Reading a nanobody's interface with ribonuclease P protein component 2

The target, ribonuclease P protein component 2 from a Candidatus Woesearchaeota archaeon, or possibly one domain of it: MAAIKALMPSQREKKRYLAFEAIAEKEFANSIMKLVVREITKFLGELGMAKAGIMIIPTQKNNQGILRIDHKHVNEVKAALTLIKEIDNQQVIVRSLGVSGILNKAQVYTR

The starting nanobody: QVQLVESGGGLVQPGRSLRLSCAASGYPDGIFLMAWYRQAPGKQRELVASITSRRITIYADSVKGRFTISRDNGKNTVYLQMNSLKPEDTAVYYCNVDFGLYWGQGTQVTVSS

Predicted complex (target, then binder):
Amino acid sequence: MAAIKALMPSQREKKRYLAFEAIAEKEFANSIMKLVVREITKFLGELGMAKAGIMIIPTQKNNQGILRIDHKHVNEVKAALTLIKEIDNQQVIVRSLGVSGILNKAQVYTR
Amino acid sequence: QVQLVESGGGLVQPGRSLRLSCAASGYPDGIFLMAWYRQAPGKQRELVASITSRRITIYADSVKGRFTISRDNGKNTVYLQMNSLKPEDTAVYYCNVDFGLYWGQGTQVTVSS
């Protein structure tokens, strides 16, 4: 028998932490998180956002963020992030820095 | 400035009911999502229930059928009716708007004899 026991589906971590950053010409005066969540709502809709179980996790840098997401919805949130073209009246590139089931590991991606 | 004021917590016996309310003020836009989270000692803060501006609701499995979330969009107020309370419902309950952007200070709910 293996020393590492396979977890039952009900025992698995069901949340994922998606770290990301926005790259823009000018620094952001405030955290991008309110605007990012507004933008991804345009792509997912109210029902999609509610089902995704999204929760903002505070980060230190204004141009970075972490979202806690239900594991079944990570890919659609990642896709929605890549569709954001503008935040705070400036063009941006939003890119994923990493995804983890463990918050502490996700926080390593944000400096 | 945004303020979230929770009320309605307290100490109750198992099987009883409590009704929580949370009024949001200072929020310049319409509030998309209002929610209740709870955190028991040593545990992560977990979603209890959420409700969108169009009244689409999500409930944690542990509270379905016992708890009812509702909102008054005109008052920017969210309510949580908690029926058939159990000792495992003991936690600090936090009001939240827009996916964790703003949190209340929390209100203690204790279910004990």

The target site combines charged helical residues (Lys34, Arg38, Glu46) with a nonpolar patch running from Val37 and Met49 through Ile54 to a strand bearing Met55 and Ile56. Numbering is sequential along each chain. All structures and effects here come from computed predictions, not measurements. Each round edits the best design so far, called the reference.

Where does the Phe99 to Gln variant land relative to the starting reference? Prediction: below it. In CDR3, Phe99 rests against target Val37, Met49, Ile54 and Ile56, and shares a backbone hydrogen bond with the last. The variant cannot be placed reliably. A flexible, polar amide probably covers this patch less well than a ring.

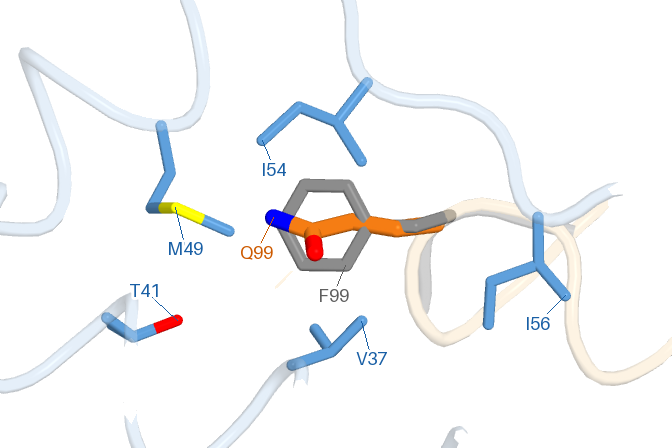
Phe99 to Gln near target Val37, Met49 and Ile56, with the old side chain gray, the new one orange and target residues blue. Dashes in these pictures mark polar contacts in a single prediction; the text goes by what most predictions agree on, which may be fewer bonds.

Thr52 to Ala, Gly100 to Lys and Leu101 to Asp: keep or toss? Prediction: toss; binding worsens. Binder Thr52 and Gly100 only graze the target, whereas Leu101 leans on target Lys34 and Ile56. No dependable pose emerges. Putting a charge in that packing position may be costly, though the edits are not separated.

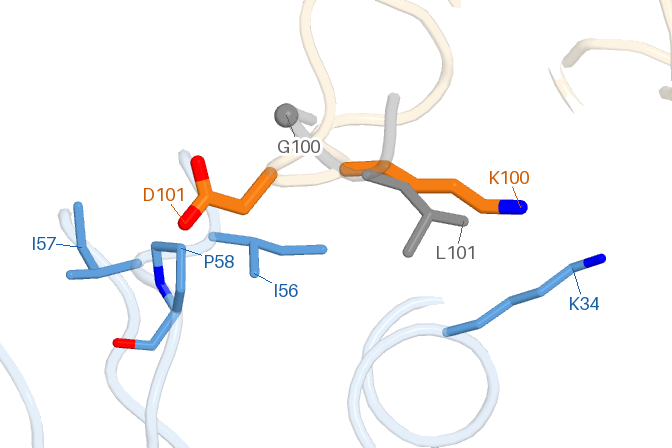
Leu101 to Asp and Gly100 to Lys near target Lys34, Ile56 and Pro58.

Do Tyr27 to Gln, Phe32 to Leu and Gly100 to Met improve recognition? Prediction: no, recognition worsens. In CDR1, Phe32 lies against target Glu46 and Met49, while Tyr27 brushes Lys34. The variant's placement is uncertain, so contacts cannot identify the cause.

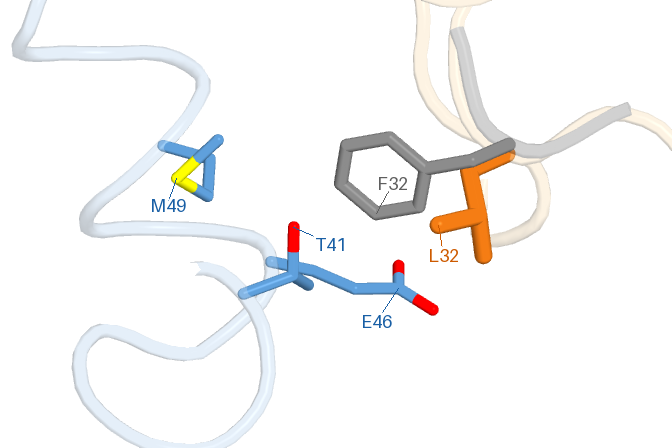
Phe32 to Leu near target Thr41, Glu46 and Met49.

Can the variant with Thr52 to Ser and Ser53 to Glu out-bind the reference? Prediction: yes, by a wide margin, and it becomes the reference. Within CDR2, the hydrogen bond to target Glu46 passes from position 53 to Ser52, and Glu53 forms a salt bridge with target Arg38. That arginine releases binder Asp29 but gains Phe32 and the Gly30 backbone. The pair plausibly works by giving each charged target residue a suitable partner.

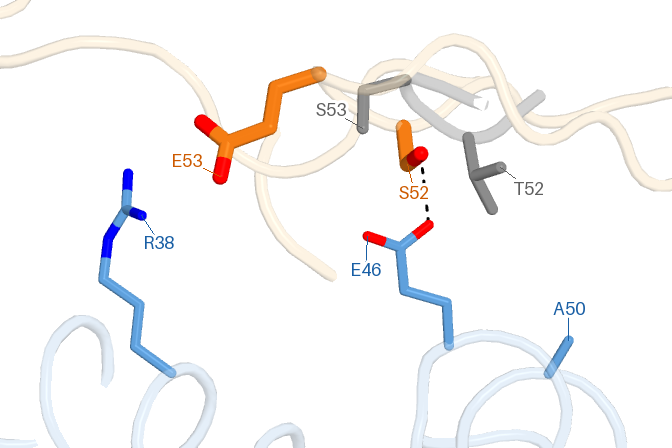
Thr52 to Ser and Ser53 to Glu near target Arg38, Glu46 and Ala50.

How would you characterise the effect of Phe32 to Leu alone? Prediction: neutral; binding is about the same, and Phe32 stays. Leucine still meets target Arg38 and trades Thr41 for Lys34. Binder Asp98 gains a salt bridge while Asp29 and Glu53 lose theirs, so the changes may cancel.

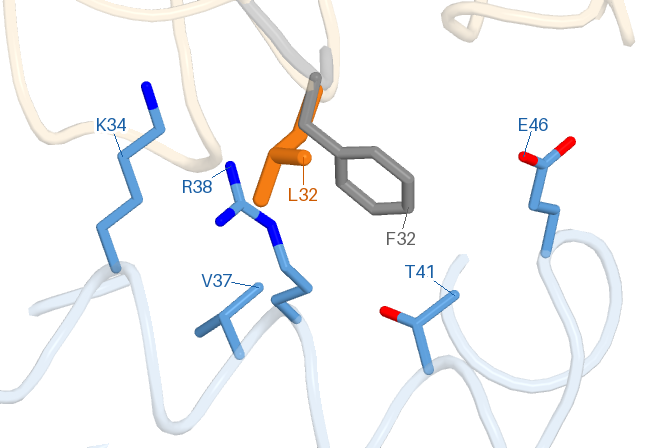
Phe32 to Leu near target Lys34, Arg38 and Thr41.

What would you expect from Tyr27 to Asp, Gly30 to Glu and Ile56 to Tyr? Prediction: much weaker binding. Binder position 27 leaves target Lys34, and binder position 56 moves from target Glu46 to Leu47. Acids near target Lys34 and Arg38 look attractive, yet the existing salt bridges from binder Asp29 and Glu53 vanish, perhaps through crowding of negative charge.

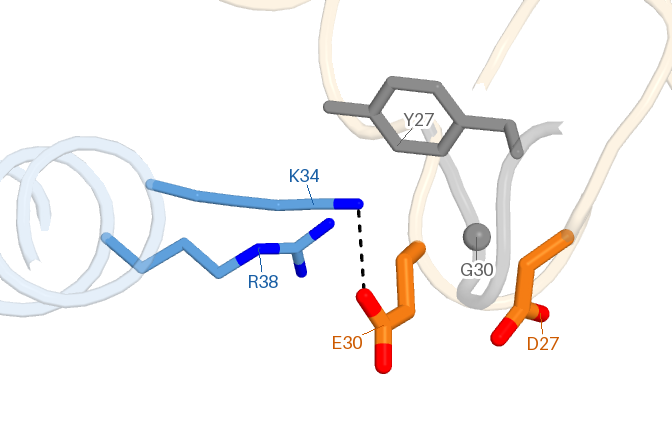
Gly30 to Glu and Tyr27 to Asp near target Lys34 and Arg38.

Where do Tyr27 to Phe, Ser52 to Arg and Phe99 to Val leave the design? Prediction: far below the reference. No reliable pose remains. Valine is probably too short to span the nonpolar patch, and arginine may be too bulky where binder Ser52 bonds to target Glu46.

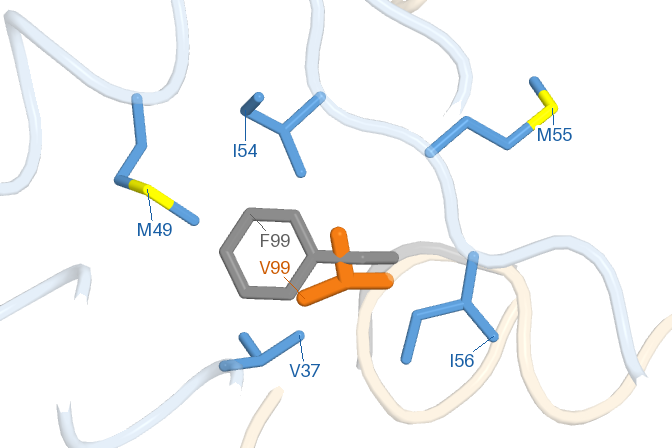
Phe99 to Val near target Val37, Met49, Ile54 and Ile56.

Ile31 to Leu, Ile58 to Leu and Asp98 to Arg: keep or toss? Prediction: toss; binding worsens sharply. Binder Ile31 skims target Arg38, Ile58 sits on target Ala50, and Asp98 lies near target Lys34. Arginine could repel that lysine, but without a trustworthy pose this is conjecture.

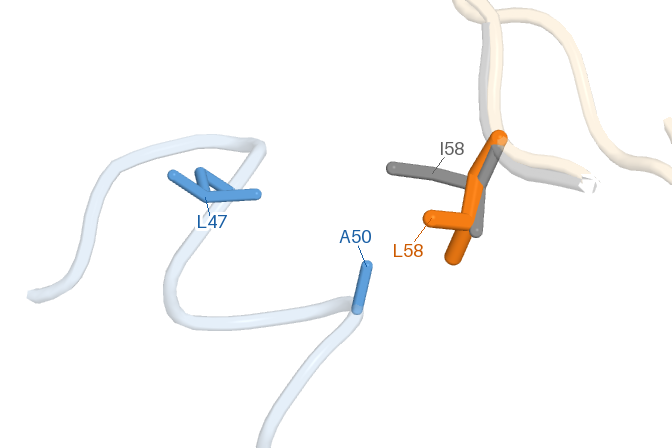
Ile58 to Leu near target Leu47 and Ala50.

Do Phe32 to Tyr, Phe99 to Leu and Leu101 to Ala improve recognition? Prediction: no, it becomes much worse. The variant finds no clear position. Both CDR3 edits shrink side chains that cover target Ile56, which likely leaves less nonpolar surface buried.

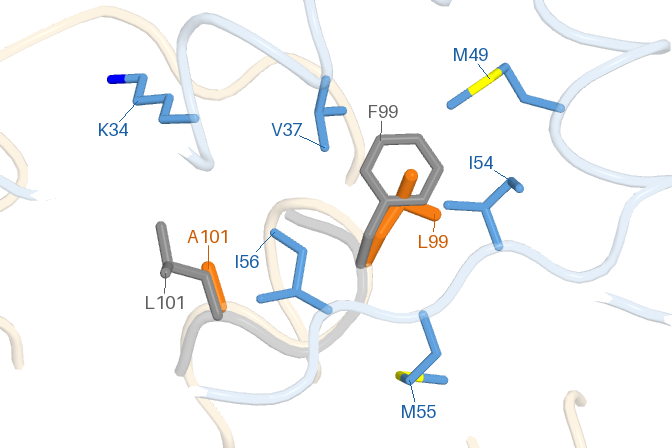
Phe99 to Leu and Leu101 to Ala near target Lys34, Val37 and Ile56.

Can the Gly30 to Trp variant out-bind the reference? Prediction: yes, by a lot, and Trp30 is carried forward. Glycine offers only a backbone hydrogen bond to target Arg38. Tryptophan makes one to target Lys34 instead and lies against both residues, whose long, charge-tipped side chains probably suit its broad ring. Binder Tyr27 loses its packing on Lys34, while Phe32 reaches target Val37.

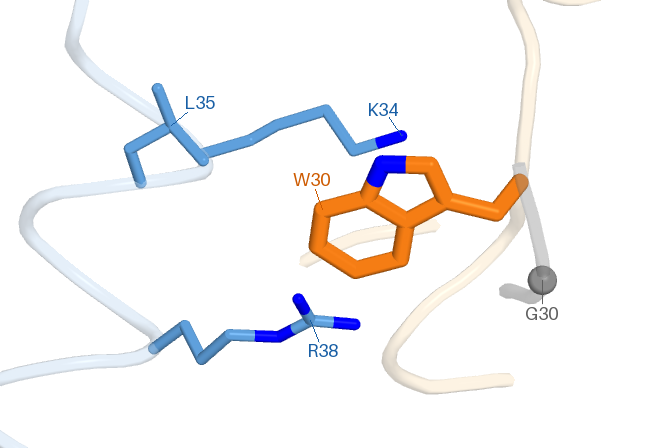
Gly30 to Trp near target Lys34, Leu35 and Arg38.

What is the effect of Asp98 to Pro and Leu101 to Tyr? Prediction: strongly unfavourable for binding. Binder Asp98 now has a salt bridge with target Lys34, which proline cannot make. Tyrosine may also overfill leucine's place by target Lys34 and Ile56, though the pose is too uncertain to tell.

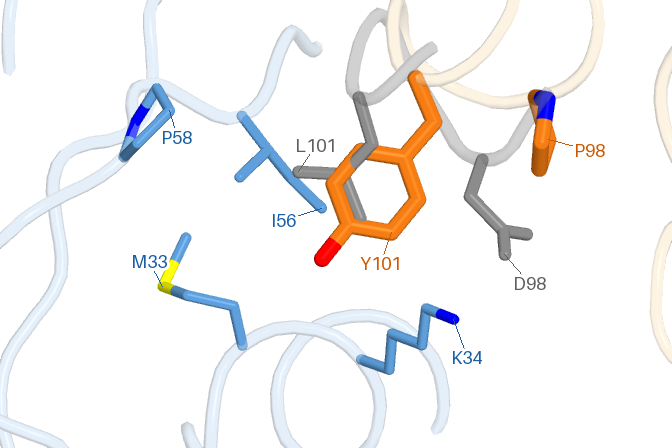
Leu101 to Tyr and Asp98 to Pro near target Lys34, Ile56 and Pro58.

What would you expect from Phe32 to Leu, Ile58 to Val and Phe99 to His? Prediction: stronger binding, and all three join the reference. His99 gives up target Met49 but keeps Val37, Ile54 and Ile56, backbone bond included, and adds a hydrogen bond to the Ile54 backbone. The smaller Leu32 and Val58 let go of target Thr41 and Ala50 respectively, and binder Ser52 loses its hydrogen bond. A ring that both packs and bonds may explain the gain, but no round isolates it.

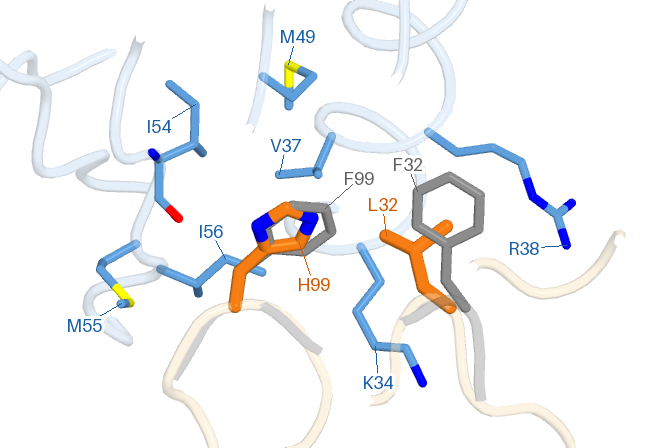
Phe99 to His and Phe32 to Leu near target Val37, Arg38, Ile54 and Ile56.

Where does the variant with Trp30 to Tyr, Ser52 to Tyr and Leu101 to Val land? Prediction: far below the reference. The binder shifts. Tyr52 spreads onto target Met49 and Ala50, but Tyr30 misses target Lys34 and Leu35, and Val101 holds only target Ile56. Salt bridges regained by binder Asp29 apparently cannot offset this and the loss of Glu53's bridge.

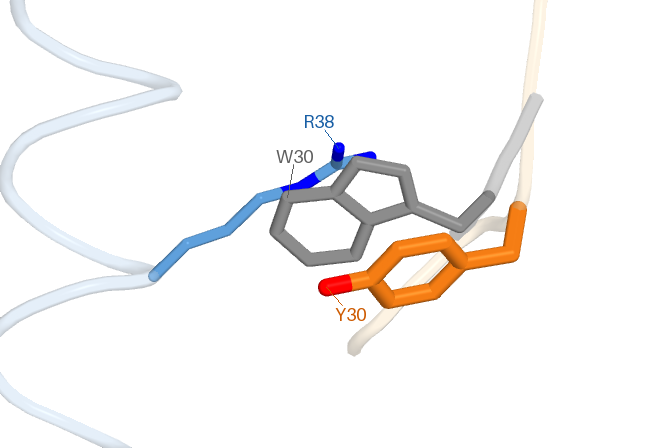
Trp30 to Tyr near target Arg38.

Ile56 to Leu and Asp98 to Asn in the binder: keep or toss? Prediction: toss; binding is much weaker. No convincing pose survives these conservative-looking edits. Asparagine lacks the charge that pairs with target Lys34, and leucine's different branching may fit less well against target Glu46.

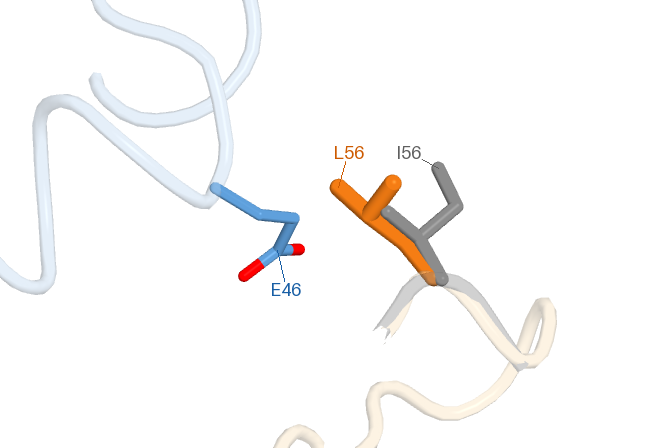
Binder Ile56 to Leu near target Glu46.

Do Leu32 to Phe, Gly100 to Pro and Leu101 to Pro improve recognition? Prediction: no, it falls steeply. The pose is unresolved. Earlier references carry Phe32, so suspicion falls on the prolines, which may bend CDR3 away from the target strand and undo Leu101's hold on target Lys34, Ile56 and Pro58.

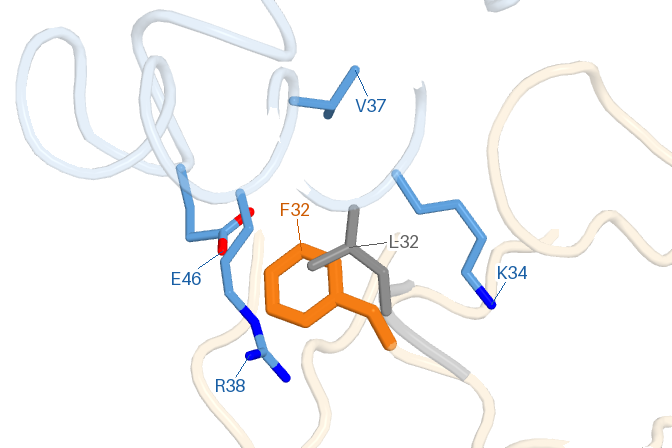
Leu32 to Phe near target Val37 and Arg38.

Can the variant with Tyr27 to Phe and Leu32 to Trp out-bind the reference? Prediction: no, it falls far short. Phe27 makes no lasting contact, and Trp32 keeps target Arg38 but loses Val37. The binder moves, and Trp30 stops packing against target Lys34 and Leu35, suggesting too little room for a second tryptophan.

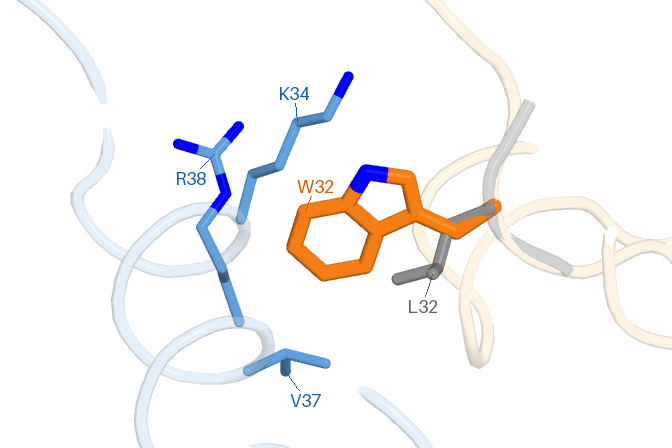
Leu32 to Trp near target Lys34, Val37 and Arg38.

How do Pro28 to Lys and Leu101 to Ile affect binding? Prediction: it is roughly unaltered, and the reference stands. Binder position 28 has no stable contact either way. Ile101 retains target Lys34 and Ile56 but loses Pro58, perhaps balanced by new polar links from binder Tyr27 and Asp29 to Lys34.

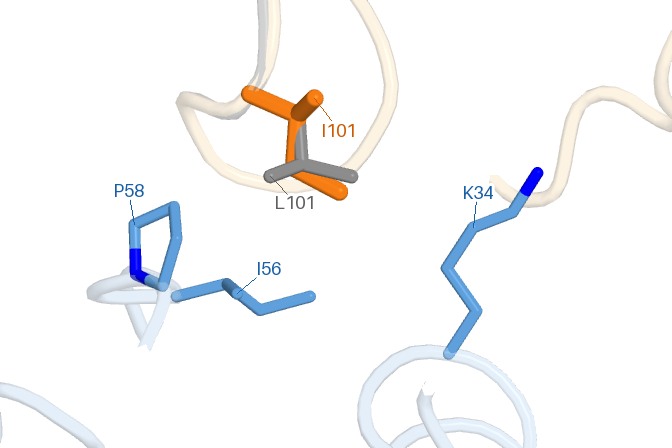
Leu101 to Ile near target Lys34, Ile56 and Pro58.

The best design, predicted to bind far better than the start, carries Trp30, Leu32, Ser52, Glu53, Val58 and His99: QVQLVESGGGLVQPGRSLRLSCAASGYPDWILLMAWYRQAPGKQRELVASISERRITVYADSVKGRFTISRDNGKNTVYLQMNSLKPEDTAVYYCNVDHGLYWGQGTQVTVSS

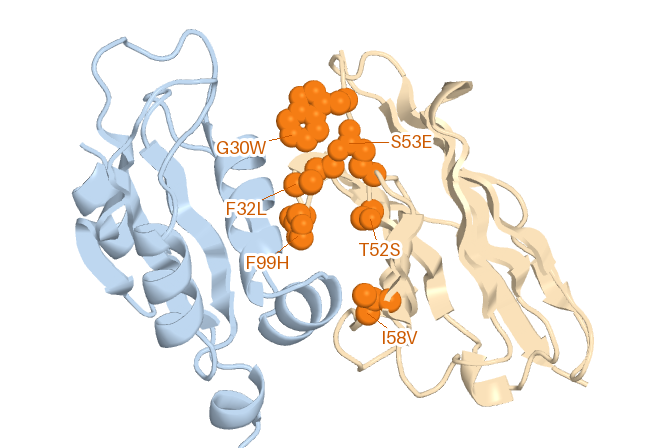
The final complex, with the target pale blue, the binder pale orange and side chains changed from the start as orange spheres.

The predictions favor a binder that meets target Lys34 and Arg38 with both packing and well-placed charge: tryptophan at 30, leucine or phenylalanine at 32, and acids at 53 and 98. On the nonpolar patch they favor a flat ring at binder position 99, histidine or phenylalanine, with leucine or isoleucine at 101 and framework Tyr37 and Trp103 against target Met55. Around target Glu46, they favor a small residue at binder position 52, supported by aliphatic side chains at 56 and 58.

The warnings come mostly from combined edits and are less certain. The predictions argue against ringless side chains at binder position 99, bulk at 52, tryptophan at 32, extra acids in CDR1, prolines in CDR3 and removal of the negative charge at 98.